Designing an antibody Fv against a helix-turn-helix regulator

The target is a bacterial helix-turn-helix transcriptional regulator: MGNGKLKQQFGRRLRVLRVLRDITQEQLAERCGVSVDHLSMLERGINGPSFDLLERLADVLGVRVKEMFDFELLEPREGA

The starting binder has heavy (HC) and light (LC) chains, each numbered sequentially: VH: QVQLQQSGAELVKPGASVKLSCKASGYDFDDNKSYWVKQRPGQGLEWIGEINFDNDKTNFNEKFKSKATLTVDKSSSTAYMQLSSLTSEDSAVYYCTRGSVGKYWGQGTLVTVSA VL: DIQMTQSPASLSVSVGETVTITCRASENIDANIAWYQQKQGKSPQLLVYAGDVLEDGVPSRFSGSGSGTQYSLKINSLQSEDFGSYYCQHRDESSLTFGGGTKLEIK

Here is the predicted structure of the unmutated complex.
Amino acid sequence: MGNGKLKQQFGRRLRVLRVLRDITQEQLAERCGVSVDHLSMLERGINGPSFDLLERLADVLGVRVKEMFDFELLEPREGA
Amino acid sequence: QVQLQQSGAELVKPGASVKLSCKASGYDFDDNKSYWVKQRPGQGLEWIGEINFDNDKTNFNEKFKSKATLTVDKSSSTAYMQLSSLTSEDSAVYYCTRGSVGKYWGQGTLVTVSA
Amino acid sequence: DIQMTQSPASLSVSVGETVTITCRASENIDANIAWYQQKQGKSPQLLVYAGDVLEDGVPSRFSGSGSGTQYSLKINSLQSEDFGSYYCQHRDESSLTFGGGTKLEIK
């Protein structure tokens, strides 16, 4: 069992992409065919998505799947 | 870099109309919406409405549905807002914004309604 | 439409202090919230979006937090250039609502 870092990074990225589309968790869940609770758990990094769900999320959000993994580091930023 | 240039200050009489413009350069491809915001002197920010450049669909704050008309010219990346039947309550600075979360703001256009 | 109740309406604080500004939404907004700074005579500038994501170029002394209906903007180690007004903003597909604003004055 991993430490959950990937799920947390993905959940944060998913939340950002959703907010940039001005939609609620309920709206995204409905359009992707999952429960609001399931989407909430994805954004909180509790669960990971199936590949089928990744494709549906990418389609609804209007991005390629690779963009859903374009994470920022979770560690504090250091000066250049 | 994205820049929003708004049209110049307006001094108008009650009952008139004005049309404000907001031209974008260095366009950010993440968002196709333009938003308008009102700020009276010394007061907070009020959303007026938005327009989508792709399909011209608008959404308005109910308070402004009969006051403001929004249009776009996609070829020049310019959004327009017309304010009608002006009163002293319409004297304010009007901002345009672009970007998914209001990332880019114009410099504001002062409208003064004076008899 | 969703109401955004922002507090406090004003603060008078010293350089070096920590400030917290809060916004309460009338219903769950799923982190669809942004925070703006507006200096006297200037356009608003984005500080934080999606609840806790810092906009590029914004100093790390600014941070956002919260979930559900309760959100906060925190300014650690306040600097003299931080005075001005701050606004929270909620947005969804049909509407956009600003909080009433917080005027931050430096003693």
């Amino acid at each position: 069992m991993g430490n959950g870092k990937l799920k947390q990074q993905f959940g944060r990225r998913l939340r950002v992409l959703r907010v940039l589309r001005d939609i609620t968790q309920e709206q995204l869940a409905e359009r992707c065919g999952v429960s609001v609770d399931h989407l909430s758990m994805l954004e909180r990094g509790i669960n990971g998505p199936s590949f089928d769900l990744l494709e549906r999320l990418a389609d609804v959000l209007g991005v390629r799947v690779k963009e859903m993994f374009d994470f920022e580091l979770l560690e504090p930023r250091e000066g250049a | 870099q994205v820049q929003l240039q708004q049209s110049g200050a307006e001094l108008v009489k009650p009952g008139a109309s004005v049309k404000l413009s907001c031209k974008a350069s260095g366009y950010d491809f993440d968002d196709n919406k333009s938003y308008w915001v009102k700020q009276r002197p010394g007061q907070g920010l009020e959303w007026i409405g938005e327009i989508n450049f792709d399909n011209d669909k608008t959404n308005f704050n109910e308070k402004f549905k009969s006051k403001a008309t929004l249009t776009v010219d996609k070829s020049s990346s310019t959004a327009y807002m017309q304010l009608s039947s002006l009163t002293s309550e319409d004297s304010a600075v009007y901002y345009c914004t672009r970007g998914s979360v209001g990332k880019y703001w114009g410099q504001g256009t002062l409208v003064t309604v004076s008899a | 439409d969703i109401q955004m109740t922002q507090s406090p309406a004003s603060l008078s604080v010293s350089v070096g202090e920590t400030v917290t500004i809060t916004c309460r939404a009338s219903e769950n907004i799923d982190a669809n919230i942004a925070w703006y700074q507006q200096k006297q005579g200037k356009s608003p500038q984005l500080l934080v979006y999606a609840g806790d994501v810092l906009e590029d170029g914004v100093p790390s002394r600014f941070s956002g937090s919260g979930s559900g209906t309760q959100y906060s903007l925190k300014i650690n180690s306040l600097q003299s250039e931080d005075f001005g007004s701050y606004y929270c903003q909620h947005r969804d597909e049909s509407s956009l609502t600003f909080g009433g604003g917080t005027k931050l004055e430096i003693k």

All structures and effects on binding described here are computed predictions, not laboratory measurements.

The first design combines LC D30E and Y49K. LC D30 hydrogen-bonds with target R18 and Q25, while LC Y49 grazes target V16 and L20. How does it stack up against the starting sequence?

Prediction: Far behind. No reliable complex emerges, and the two mutations' effects cannot be separated. The start remains the parent sequence.

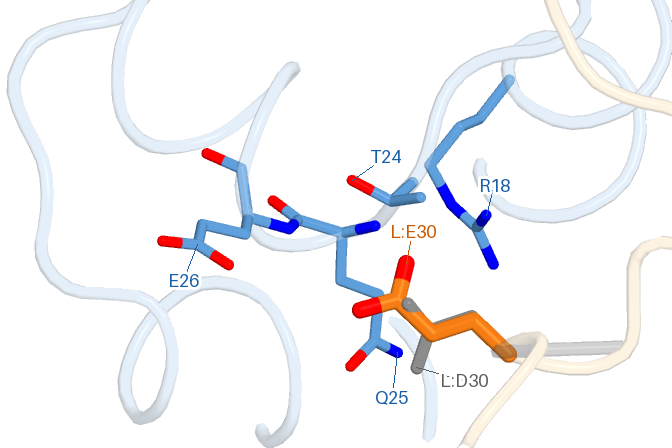
LC D30E is overlaid on the parent pose near target R18 and Q25, with the old side chain gray, the new orange and target residues blue. Dashes in these pictures mark polar contacts in a single prediction; a bond that most other predictions lack is treated as absent in the text.

LC N32 hydrogen-bonds to the backbone of target I23. Does LC N32Q hurt binding?

Prediction: No, it helps, and it joins the parent sequence. Glutamine keeps that bond, adds one to the target D22 backbone and rests against target T24, probably thanks to its longer reach. HC S100 loses its hydrogen bond to target L20.

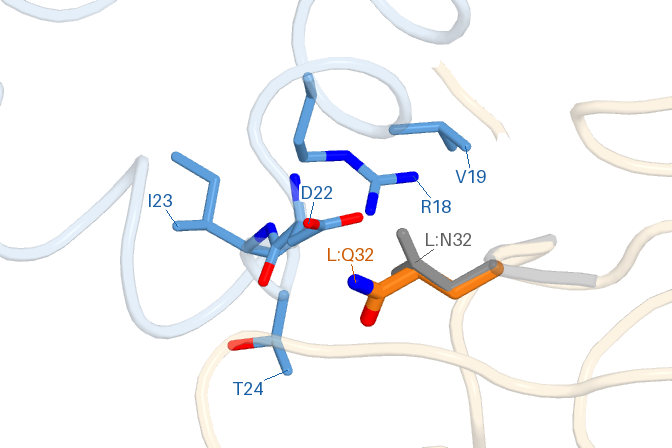
LC N32Q is shown with target D22, I23 and T24.

Next come LC A31G, Y49N, L54I and D92G. LC A31 lies against target R15, LC Y49 and D92 brush target V16 and D22 respectively, and LC L54 has no lasting contact. Does this design hold on as well as before?

Prediction: No, far less well. Its placement is uncertain, and no single mutation can be blamed.

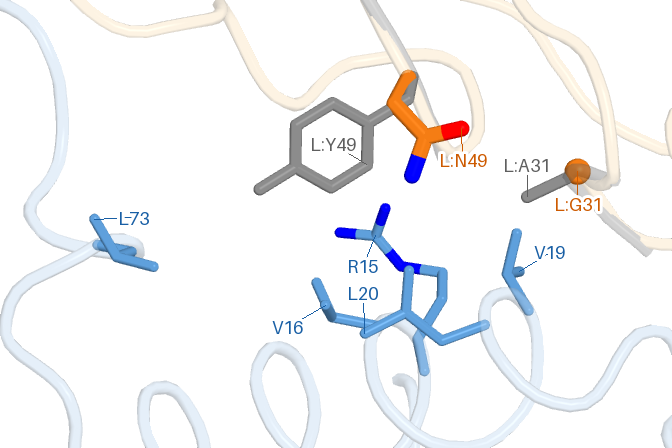
LC Y49N and A31G are overlaid on the parent pose near target R15, V16 and L20.

HC S100 and V101 sit against target L20, LC A31 meets target R15, and LC Q32 bonds to the target backbone. Is combining HC S100P and V101L with LC A31D and Q32N bad news for binding?

Prediction: Yes, very bad news, with no dependable binding mode. Undoing the glutamine gain may contribute, but it is not isolated here.

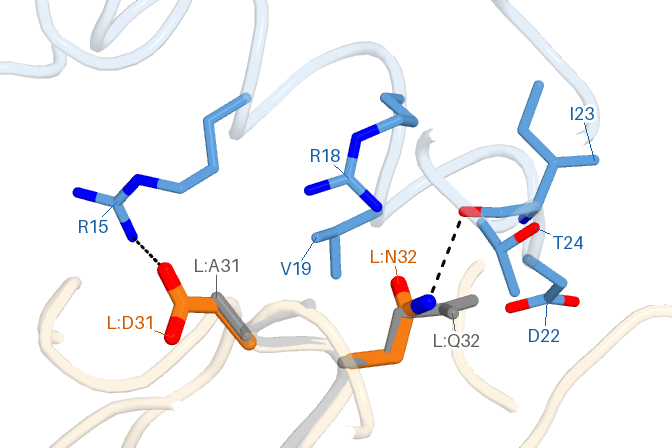
LC Q32N and A31D appear with target R15, D22 and I23.

LC R91 forms a salt bridge with target D22, which HC K33 and LC D92 skim, and LC Y49 grazes target V16. What do HC K33N and LC Y49F, R91Y and D92F together do to binding strength?

Prediction: It falls sharply, and the binder finds no convincing position. Removing positive charge near target D22 is one plausible cause.

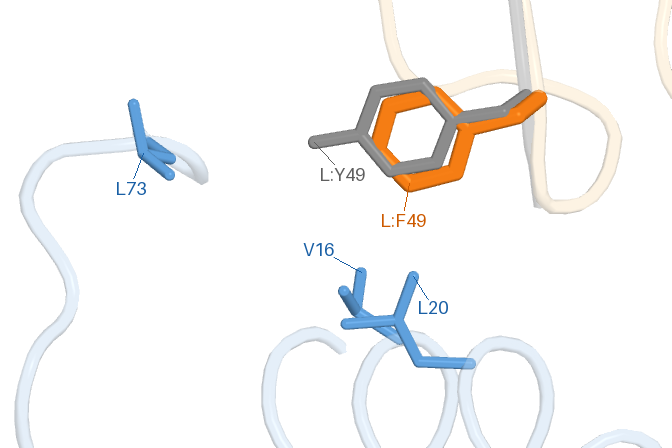
LC Y49F is overlaid on the parent pose near target V16, L20 and L73.

HC D30 makes no consistent contact with the target. How does HC D30T compare with the parent sequence?

Prediction: Roughly level, so it is not kept. Threonine also stays out of contact, which probably explains the result, though LC Q32 now leans on target I23.

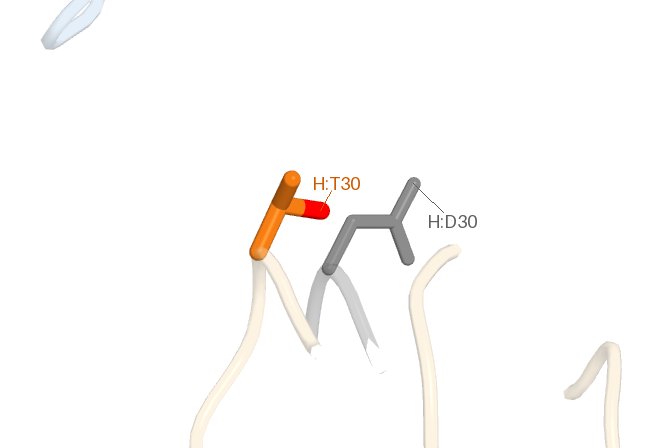
HC D30T is shown with no target residue close enough to draw.

HC S100 rests against target L20. Does HC S100V hurt binding?

Prediction: Yes, binding suffers. Valine still meets target L20, an apparently sensible hydrophobic pairing, so the contacts do not explain the loss.

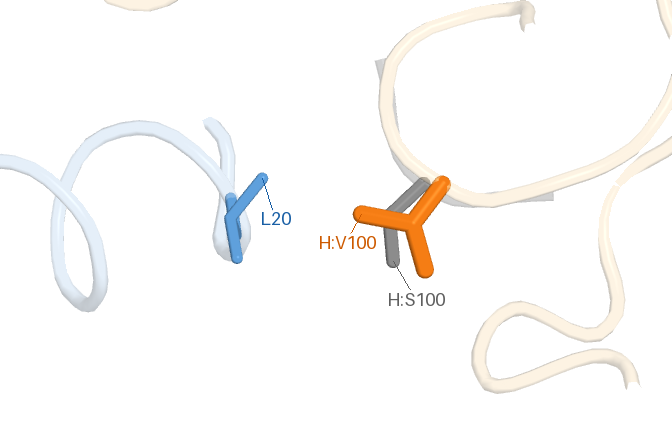
HC S100V is shown beside target L20.

LC D30 bonds with target R18 and Q25. LC A50 nestles against target V16 and V19, and its backbone bonds to target R15. With LC D30S and A50G, does the binder hold on as well?

Prediction: No, much less well, and no trustworthy complex forms. Glycine removes the methyl group facing the valines, which may matter, but the serine could also be responsible.

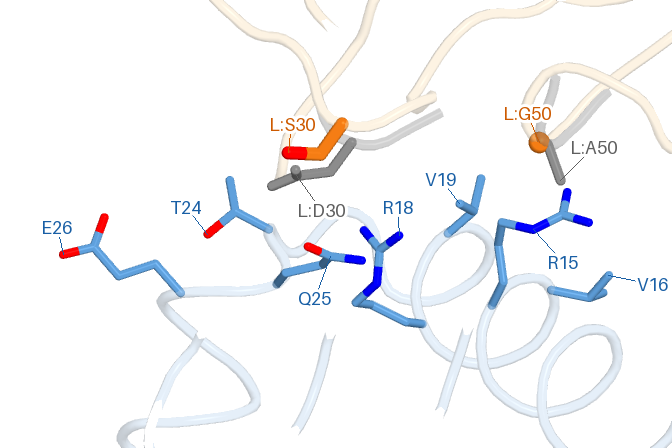
LC D30S and A50G are overlaid on the parent pose near target V16, R18, V19 and Q25.

HC S100 touches target L20. LC E93 pairs backbones with target D22, lies against target I23 and forms a salt bridge with target R31. Are HC S100I and LC E93Y bad news together?

Prediction: Yes, the loss is large and the pose unresolved. Tyrosine cannot keep the salt bridge, and isoleucine may share valine's drawback, so either could contribute.

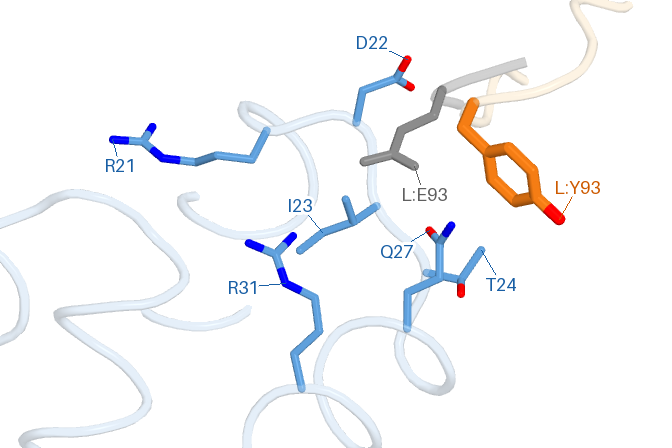
LC E93Y appears with target D22, I23, Q27 and R31.

Consider LC D30F, Y49F, D52E and L54I. LC D30 bonds with target R18 and Q25, LC Y49 brushes target V16, LC D52 pairs with target R15, and LC L54 has no regular partner. What happens to binding strength?

Prediction: It drops steeply. With no credible bound arrangement, the cause stays open.

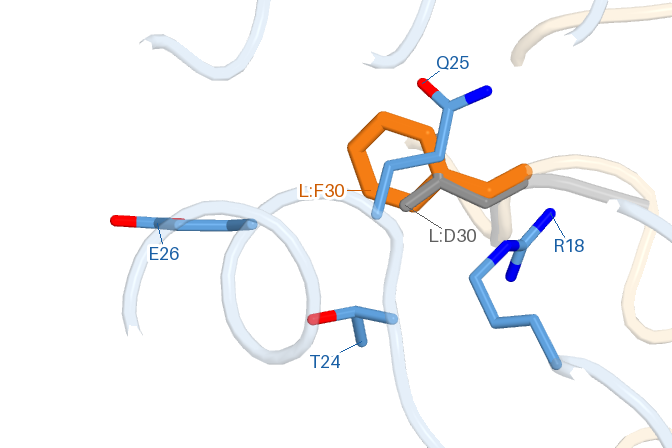
LC D30F is overlaid on the parent pose near target R18 and Q25.

HC S100 contacts target L20 and LC A31 contacts target R15, while HC K103 and LC L96 lack stable contacts. How does a design with HC S100P and K103R plus LC A31F and L96K stack up against the parent sequence?

Prediction: Ahead of it, and all four mutations carry forward. LC K96 gains a salt bridge with target D22, LC F31 lies against target R15, HC P100 only grazes target L20, and HC R103 stays unengaged. Hydrogen bonds from LC D30, Q32 and A50 to target Q25, D22 and R15, respectively, disappear. The new charge pair and the aromatic ring may outweigh those losses, though neither is tested alone.

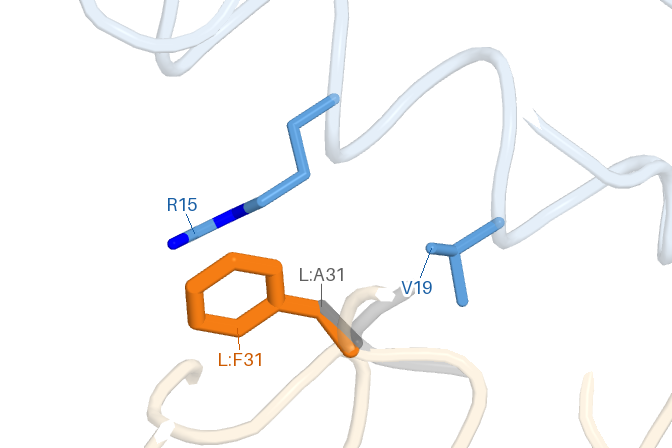
LC A31F is shown with target R15 and V19.

LC F31 meets target R15, LC Q32 engages target R18, I23 and T24, and LC R91 pairs with target D22. HC N32 has no steady partner. Does combining HC N32D with LC F31Y, Q32N and R91L hurt binding?

Prediction: Yes, severely. LC Y31 keeps the ring contact and LC N32 the hydrogen bonds, but the contact with target T24 goes, and LC L91 merely brushes target D22. LC E93 shifts its packing from target I23 to D22. The lost salt bridge is a likely contributor, though not an isolated one.

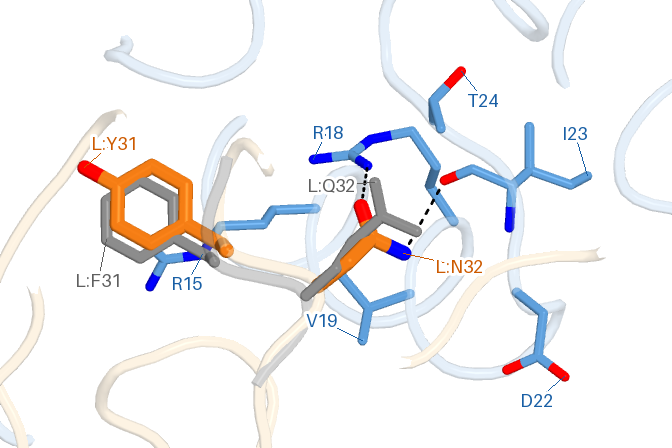
LC Q32N and F31Y appear with target R15, R18, I23 and T24.

LC D52 forms salt bridges with target R12 and R15. Does the LC D52P design hold on as well as before?

Prediction: No, far less well, and it cannot be placed reliably. Proline removes the charge and may distort the loop, and either could explain the loss.

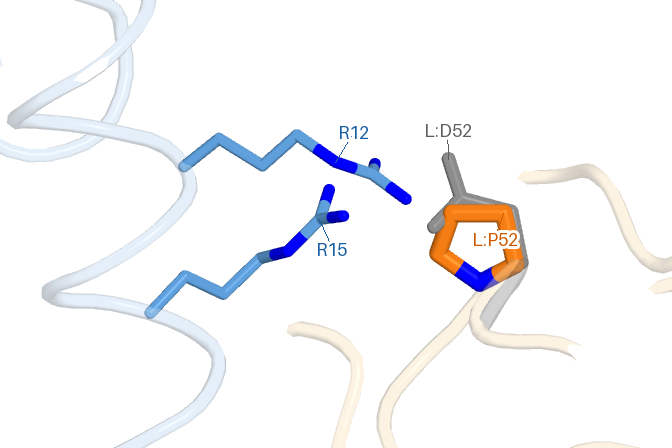
LC D52P is overlaid on the parent pose near target R12 and R15.

LC D30 bonds through its backbone to target R18 and rests on target Q25, while HC D30 has no lasting contact. Are HC D30T and LC D30N bad news for binding?

Prediction: No, they are good news, and both enter the parent sequence. LC N30 keeps those contacts and adds a hydrogen bond to target Q25, and LC E93 gains one to target Q27. Since HC D30T alone is neutral in an earlier parent, the gain probably comes from asparagine, whose amide can donate as well as accept hydrogen bonds.

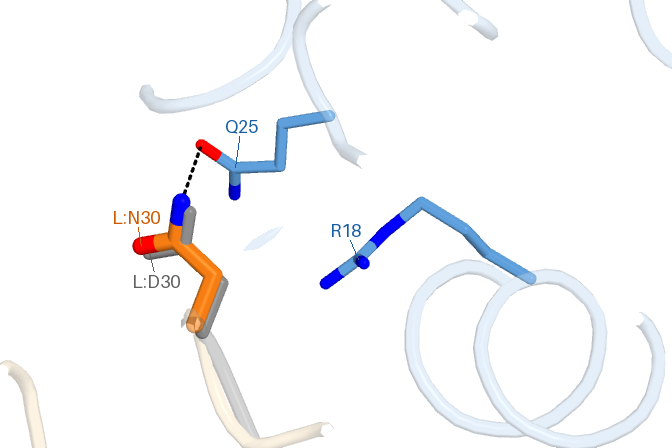
LC D30N is shown with target R18 and Q25.

LC Y49, a framework residue, now sits against target L20. What is the impact of LC Y49K alone on binding strength?

Prediction: It decreases greatly, leaving no well-defined complex. A charged lysine probably suits this hydrophobic patch poorly, which may also account for the first design's result.

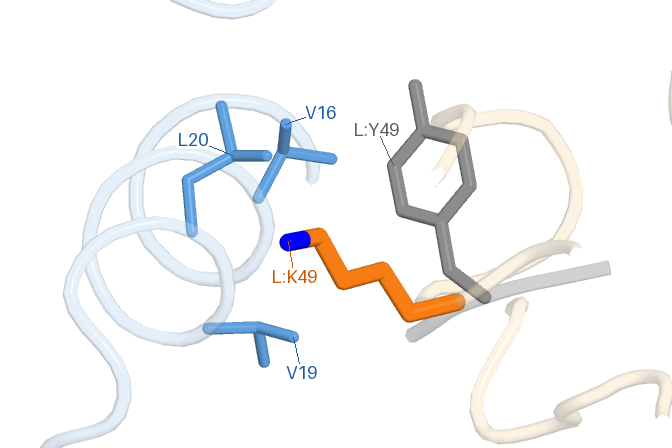
LC Y49K appears with target V16, V19 and L20.

The best design, predicted to bind far better than the start, carries HC D30T, S100P and K103R with LC D30N, A31F, N32Q and L96K: VH: QVQLQQSGAELVKPGASVKLSCKASGYDFTDNKSYWVKQRPGQGLEWIGEINFDNDKTNFNEKFKSKATLTVDKSSSTAYMQLSSLTSEDSAVYYCTRGPVGRYWGQGTLVTVSA VL: DIQMTQSPASLSVSVGETVTITCRASENINFQIAWYQQKQGKSPQLLVYAGDVLEDGVPSRFSGSGSGTQYSLKINSLQSEDFGSYYCQHRDESSKTFGGGTKLEIK

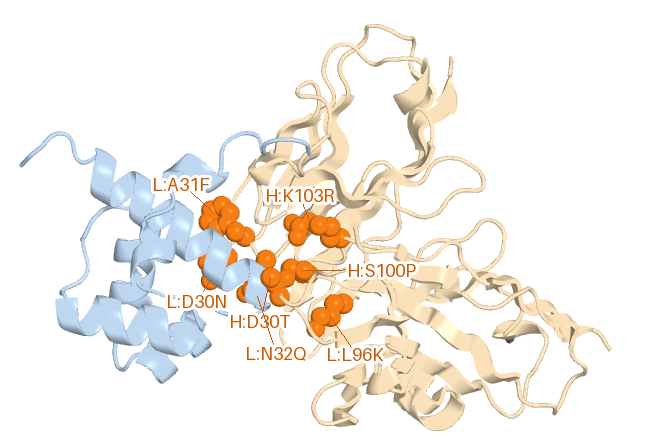
The final complex shows the target in pale blue, the binder in pale orange and the mutated side chains as orange spheres.

What, then, does this target want? The predictions favor an interface carried mostly by the light chain, with complementary charges: acidic LC D52 facing target R12 and R15, acidic LC E93 facing target R31, and basic LC R91 and K96 around target D22. They favor amides at LC 30 and 32, with the longer glutamine at 32, and accommodate phenylalanine at LC 31 against target R15. The target's hydrophobic V16, V19 and L20 are covered by LC Y49 and A50 and HC P100 and V101.

Single mutations argue against lysine at LC 49, proline at LC 52 and, less strongly, valine at HC 100. The predictions also disfavor removing the charges at LC 91 and 93, although that evidence comes only from combined mutations.